# Refining a minibinder against molybdopterin synthase

The binder covers a patch on the catalytic subunit of molybdopterin synthase from Campylobacterota that comprises the N-terminal strand, a neighboring helix and nearby nonpolar side chains.

Target sequence: MLEVFKGGVPVIPTLERWYEEFKLEGYGAMIPFIGIVRPDNGIEGLSFDLYLPMLNEWFKKWQNLDDCKITMAHSFGDVMVGETSFLCAIFTKHRTEGFKYLEEFVEDFKANAPIWKYDLINGERVFAKDRAKELPGAGILSEE

Starting 70-residue minibinder: MNSFTLDGDLLVYMAADFVEGDSDVIFRNLSPEDARAIVRQAEANGYEADVVLSEDGESLEVYTYDLADR

Here is the predicted structure of the unmutated complex.
Amino acid sequence: MLEVFKGGVPVIPTLERWYEEFKLEGYGAMIPFIGIVRPDNGIEGLSFDLYLPMLNEWFKKWQNLDDCKITMAHSFGDVMVGETSFLCAIFTKHRTEGFKYLEEFVEDFKANAPIWKYDLINGERVFAKDRAKELPGAGILSEE
Amino acid sequence: MNSFTLDGDLLVYMAADFVEGDSDVIFRNLSPEDARAIVRQAEANGYEADVVLSEDGESLEVYTYDLADR
């Protein structure tokens, strides 16, 4: 299940909703990962843009697992220091495969997720080219 | 199902009456302007998009469906 929030992800309500949705599906473990925006290099926050077809296509490989359910929420737009831009949960029968899937999923997200990241400095978006992979194509606010 | 049209061409469903199948991507916490942009992107790329009022009535949500998978 893939969700996208304008602004910071509401962490606790989102985790509660995922828990309630999947708690009766035969899983014995739910393992969350909560990304928190840090104030590194004096930034005020981060800003994200995304493109629905690329994002959906990237997530599809994680949607079709037989032994694992992965839920993910990501932000678009501005996310301030102390807020969350990335939240996921891994549901597995036992904790051992859960730890393995969490590591694999988070590493794949970091390396391959088709999400444009910008620093927020003095109220402006500055592309973080040296800290983020440049992605081809347009973001959510650019049709071309 | 209860619905209404919001300024221009957004058809909005009430969350309490909304019945939905599996969606591919769900966008949340949207202004009307953001919802319009997401619907345009979705439809331009072969998605169907439904606009829903959030359960607390404070924001819009867009449920997207990849028509290539239907």

The binder's third strand pairs with the target backbone at L2, V4 and K6, while its helix reaches target Y51, P53 and F76. Every structure here, and every gain, loss or tie, is a computational estimate, not a measurement. Each design is made from the best one so far, called the baseline, and compared with it. Residues belong to the binder unless assigned to the target.

## 1. D50Y

D50, on the fourth strand, has no steady contact with the target. The design is about level with the baseline by the score, so D50 stays. The tyrosine finds no partner either, which probably explains the tie.

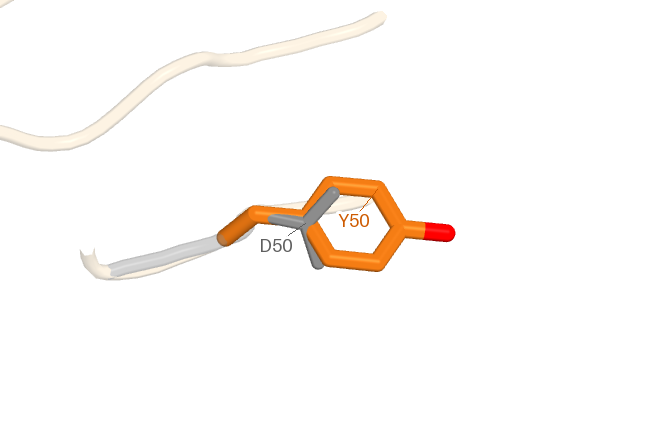
D50Y, with the old side chain gray and the new one orange; target residues, blue in close-ups, are too distant to appear here. Each close-up shows one of several predicted models, with close polar atoms joined by dashes; the text goes by what most predictions agree on, which may be fewer bonds.

## 2. L30A

L30 sits in a loop and rests against target F76. With alanine, the design is far inferior by the score and is dropped. It has no reliable placement on the target, perhaps because a methyl group is too short to cover the aromatic ring.

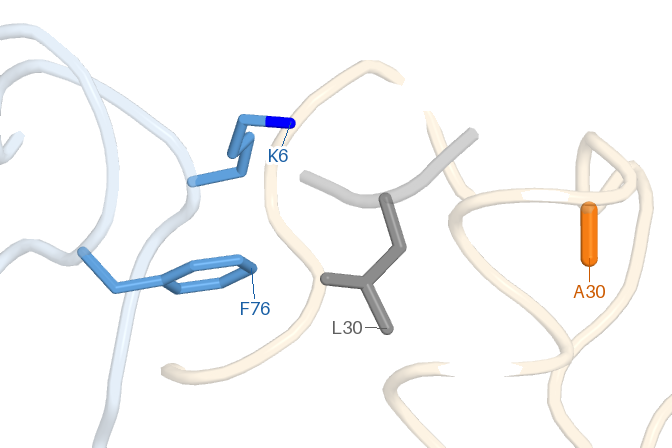
L30A overlaid on the baseline pose, beside target K6 and F76.

## 3. V25S

V25, on the pairing strand, nestles among target L2, L52 and N56. The score rates this design far inferior, and valine stays. Serine still touches target L2 and hydrogen-bonds to N56 but loses L52, while binder D69 loses its salt bridge to target K60. A polar bond seems a poor exchange for nonpolar packing between two leucines.

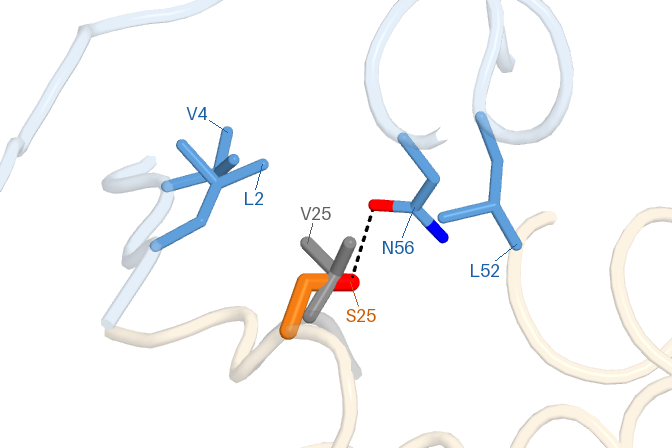
V25S among target L2, V4, L52 and N56.

## 4. I26Y, L30P and R40Q

I26 makes backbone hydrogen bonds with target L2 and V4, L30 covers target F76, and R40 on the helix has no lasting partner. The combination is far inferior by the score. No dependable binding mode emerges. Proline could distort the loop, but its effect cannot be separated from the others.

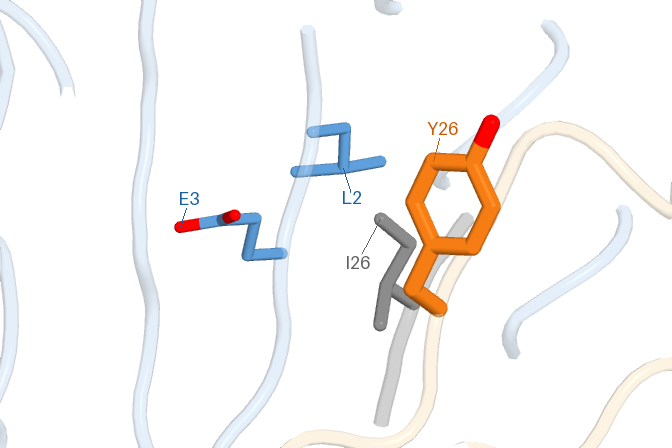
I26Y beside target L2 and E3.

## 5. D24E, I38L and D66E

D24, on the pairing strand, grazes target L2, N56 and Q63. I38 on the helix meets target F76, and D66 on the fifth strand forms a salt bridge with target K60. By the score, the result is far inferior, and its position on the target is uncertain. All three mutations preserve chemical character, so length or branching may matter at one or more sites.

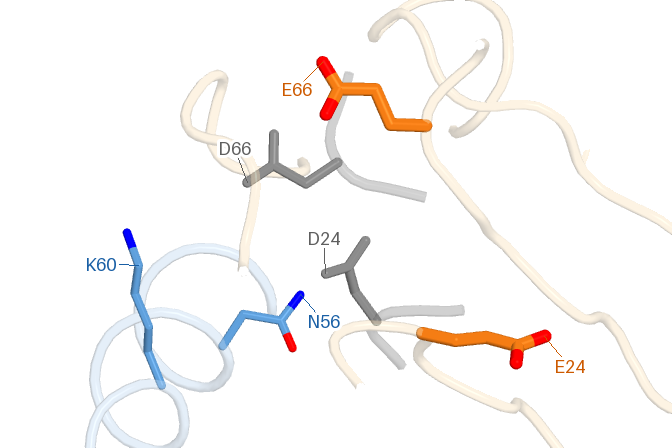
D24E and D66E with target N56 and K60.

## 6. D24Q

Here D24 changes alone, from a residue that only brushes the target to a longer, neutral amide. The design is far inferior by the score, leaving the starting sequence as baseline. The complex cannot be modelled with confidence. The aspartate's faint contacts do not explain so large a loss.

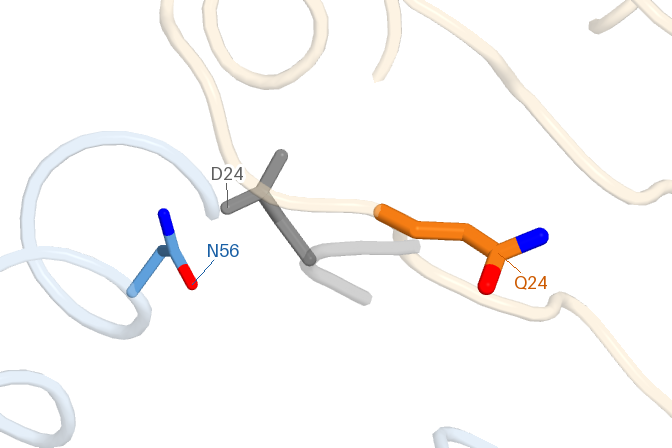
D24Q next to target N56.

## 7. S3A

S3 lies on the binder's first strand and makes no sustained target contact. This design is superior by the score and becomes the baseline, carrying S3A forward. Alanine does not engage the target either, so any benefit is presumably indirect, perhaps through the binder's own fold.

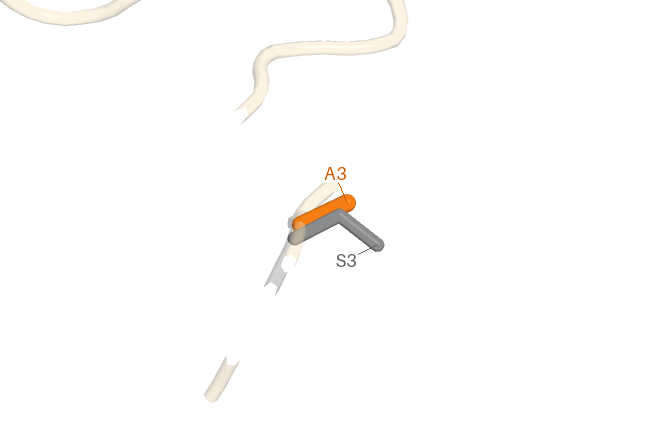
S3A, with no target residue near enough to show.

## 8. F27Y, N29S and A37R

In the new baseline, F27 on the pairing strand fits among target V4, L50, L52 and I140. Loop residue N29 hydrogen-bonds to the backbone of target K6, and A37 on the helix skims target I140. The design proves far inferior by the score and lacks a trustworthy pose. Burying a hydroxyl among nonpolar groups may be costly, though the shorter serine or bulky arginine could also be responsible.

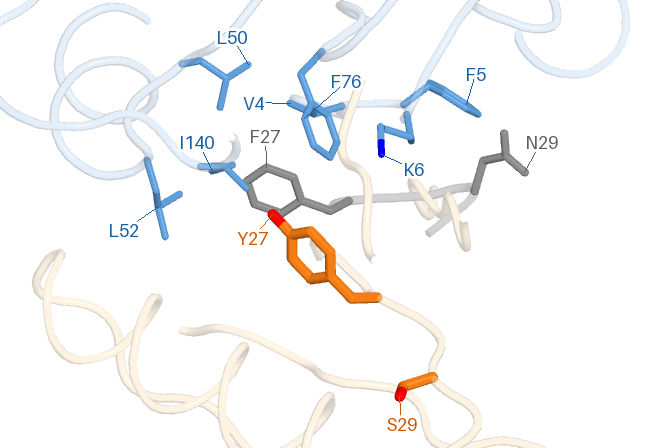
F27Y and N29S overlaid on the baseline pose, with target V4, K6, L50, L52 and I140.

## 9. R28M, L30F and A42S

R28 pairs with the target backbone at V4 and K6, leans on target F5 and forms a salt bridge with target E3, though it also lies near the like charge of target R17. L30 contacts target F76, and A42 on the helix just reaches target L52. The score places the design far below the baseline, with no clear docking arrangement. Losing the salt bridge may outweigh any relief from repulsion, but R28M is not tested alone.

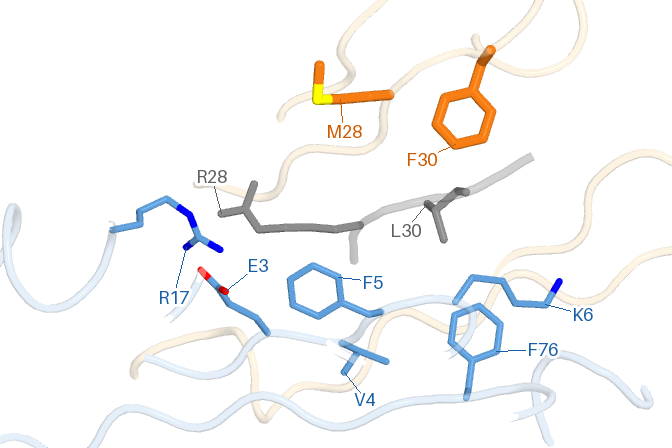
R28M and L30F overlaid on the baseline pose, near target E3, F5, R17 and F76.

## 10. D24L, Q41K and D69V

D24 now lies against target N56. Q41 on the helix touches target Y51 and hydrogen-bonds to the backbone of target L52, while D69, near the C terminus, pairs with target K60. This design is far inferior by the score.

Leucine keeps the contact with target N56, but K41 and V69 disengage and the binder shifts. V25 gains target V4, F27 loses target L50 and I140, and D34 leaves target F76. Removing polar anchors plausibly lets the interface slide.

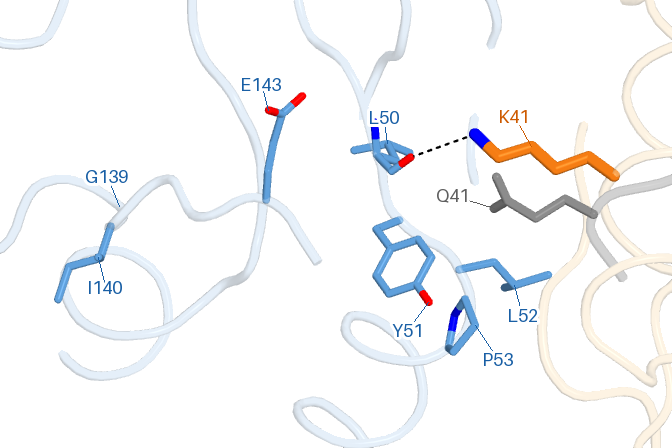
Q41K with target Y51, L52, P53, I140 and their neighbors.

## 11. L30H, N45Y and T64A

L30 covers target F76. N45 on the helix hydrogen-bonds to target Y51 and sits against both it and target P53, and T64 on the fifth strand touches target L52. Together the mutations are far inferior by the score. No reliable complex is predicted; added polarity at 30, crowding at 45 and lost packing at 64 are all possible causes.

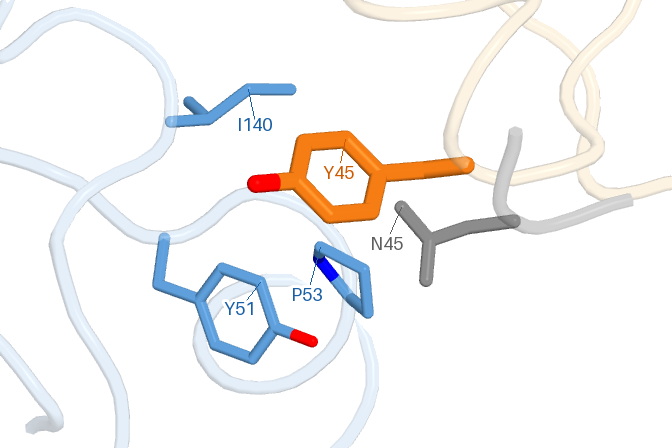
N45Y near target Y51, P53 and I140.

## 12. A44G

A44 is a helix residue without a stable target contact. The score is essentially unchanged, and the baseline keeps alanine. Glycine also stays clear of the target, and its usual tendency to loosen helices appears to cost little here.

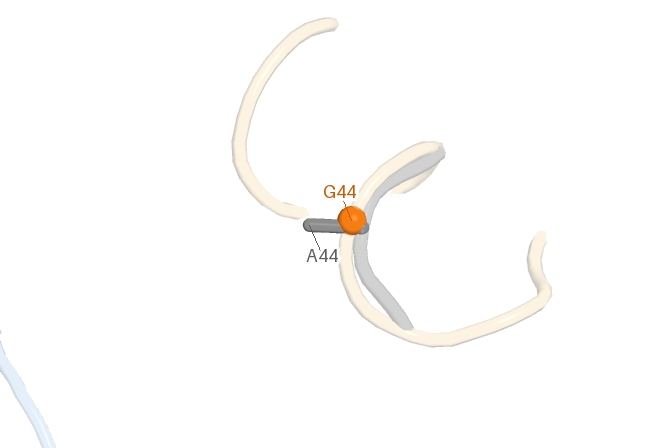
A44G, with no target residue within drawing range.

## 13. D24E, F27W and Y47L

D24 touches target N56, and F27 occupies its nonpolar pocket. Y47, on the fourth strand, lies across target L52, P53 and N56, hydrogen-bonding to the last. The design comes out far inferior by the score.

E24 hydrogen-bonds to target N56, W27 trades target I140 for F76, and L47 retains only target L52. Elsewhere, V25 loses target N56, and target Y51 loses its packing with Q41 and its hydrogen bond with N45. A larger ring at 27 and a smaller side chain at 47 may jointly unsettle the fit.

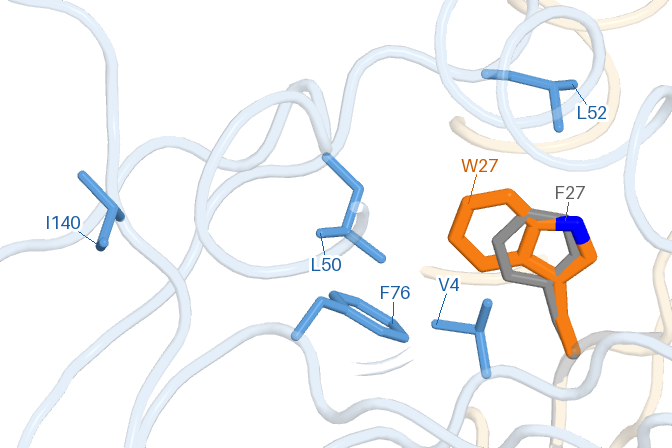
F27W among target V4, L50, L52, F76 and I140.

## 14. I26K, A42W and T64L

I26 pairs with the target strand through its backbone. T64 rests on target L52, which A42 scarcely reaches. By the score this design is far inferior, and its binding geometry is unresolved. Larger side chains at 42 and 64 might overcrowd the space around target L52, although the lysine may contribute too.

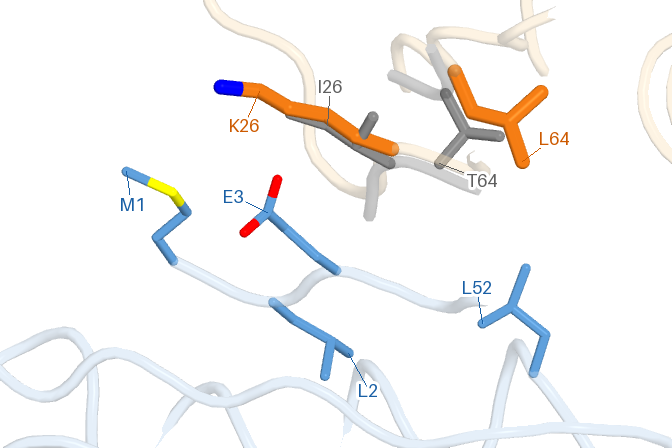
I26K and T64L with target M1, L2, E3 and L52.

## 15. N29D, D34I and R40Y

N29 bonds to the backbone of target K6. D34 on the helix forms a salt bridge with that lysine and packs against it and target F76, while R40 has no regular partner. The outcome is far inferior by the score, with no convincing pose. Disrupting the polar contacts around target K6 is a plausible cause, though no single mutation can be blamed.

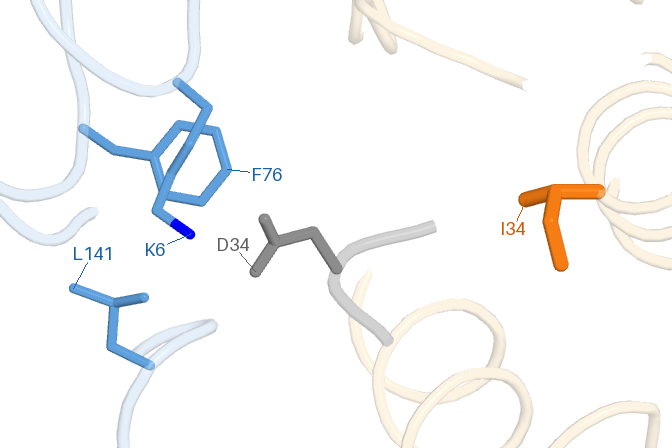
D34I overlaid on the baseline pose, with target K6, F76 and L141.

## 16. A16P, G21S and S23P

A16, G21 and S23 are loop residues ahead of the pairing strand, none in steady contact with the target. The design is superior by the score, and all three mutations join S3A in the baseline. The new residues also stay off the target. Adding prolines and replacing glycine restricts backbone motion, which may hold the strand ready for pairing, but the individual contributions are unknown.

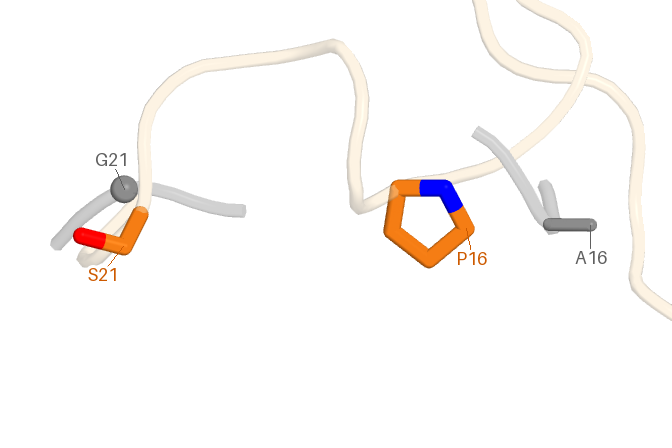
A16P and G21S, with the old binder overlaid on the new pose and no target residue close enough to show.

## 17. L30M, D34E and Q41E

In this baseline, L30 touches target F76, and D34 packs and forms a salt bridge with target K6. Q41 rests on target Y51 and hydrogen-bonds to the target backbone at L52 and A138. The design is inferior by the score and is set aside.

M30 contacts target K6 instead of F76, E34 preserves the aspartate's interactions, and E41 loses only the bond to target A138. The lost aromatic contact may matter, as may the inability of a charged glutamate side chain to donate a hydrogen bond.

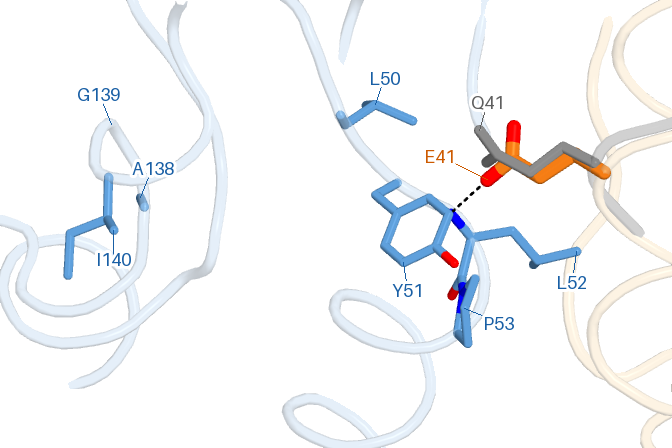
Q41E with target Y51, L52, A138 and surrounding residues.

## 18. D24M, A37L and R40H

D24 now only brushes target L2 and N56, A37 grazes target I140, and R40 remains unengaged. The score rates the design inferior, so the baseline stands.

M24 settles against target L52 and N56, while L37 and H40 add no contacts. Meanwhile, target N56 loses its packing with V25 and its hydrogen bond with Y47, and the salt bridge from D69 to target K60 disappears. Methionine may be displacing more useful interactions, though its effect is not isolated.

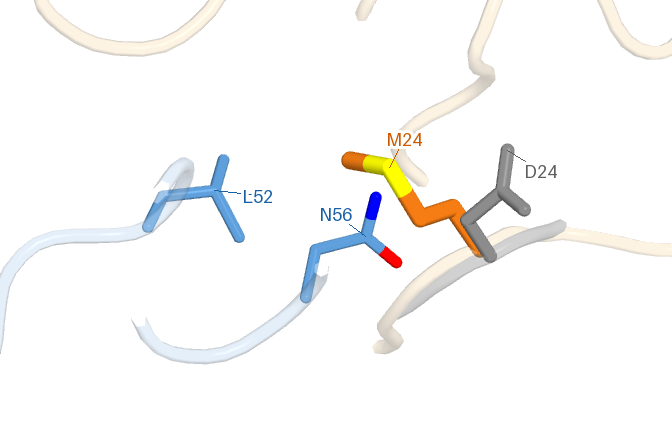
D24M beside target L52 and N56.

## The resulting binder

The best is design 16, which carries S3A, A16P, G21S and S23P. It is far superior to the start by the score, and its interface is predicted with confidence.

Final sequence: MNAFTLDGDLLVYMAPDFVESDPDVIFRNLSPEDARAIVRQAEANGYEADVVLSEDGESLEVYTYDLADR

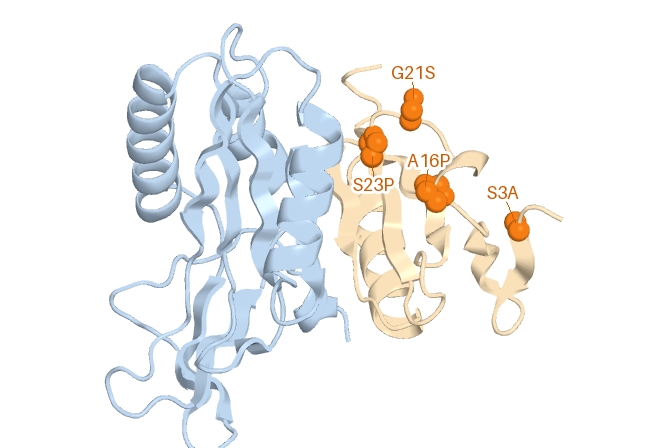
The final complex, with the target pale blue, the binder pale orange and the side chains that differ from the start as orange spheres.

## What this target wants

The predictions favor a binder strand that pairs with the target's N-terminal strand through the backbones of I26 and R28. Nonpolar side chains support this pairing: a compact V25 between target L2 and L52, an aromatic F27 among target V4, L50, L52 and I140, and a leucine at 30 against target F76. Single mutations support the choices at 25 and 30, whereas the case for F27 rests on its contacts and on combined changes. In the final model, I38 and T64 add packing against target I140 and L52, respectively.

Around this center, the preferred designs keep amides at N29, Q41 and N45 for hydrogen bonds, and a tyrosine at 47 that both packs and bonds to target N56. They also match charges, with R28 facing target E3, D34 facing target K6, and D66 and D69 facing target K60.

The predictions argue against shrinking the nonpolar side chains or making them polar, and against combinations that crowd the interface or remove its polar anchors. Even the lightly engaged D24 is best left as aspartate. The gains all arise at positions without steady target contact, so the predictions favor preserving the contact residues and adjusting the scaffold that presents them.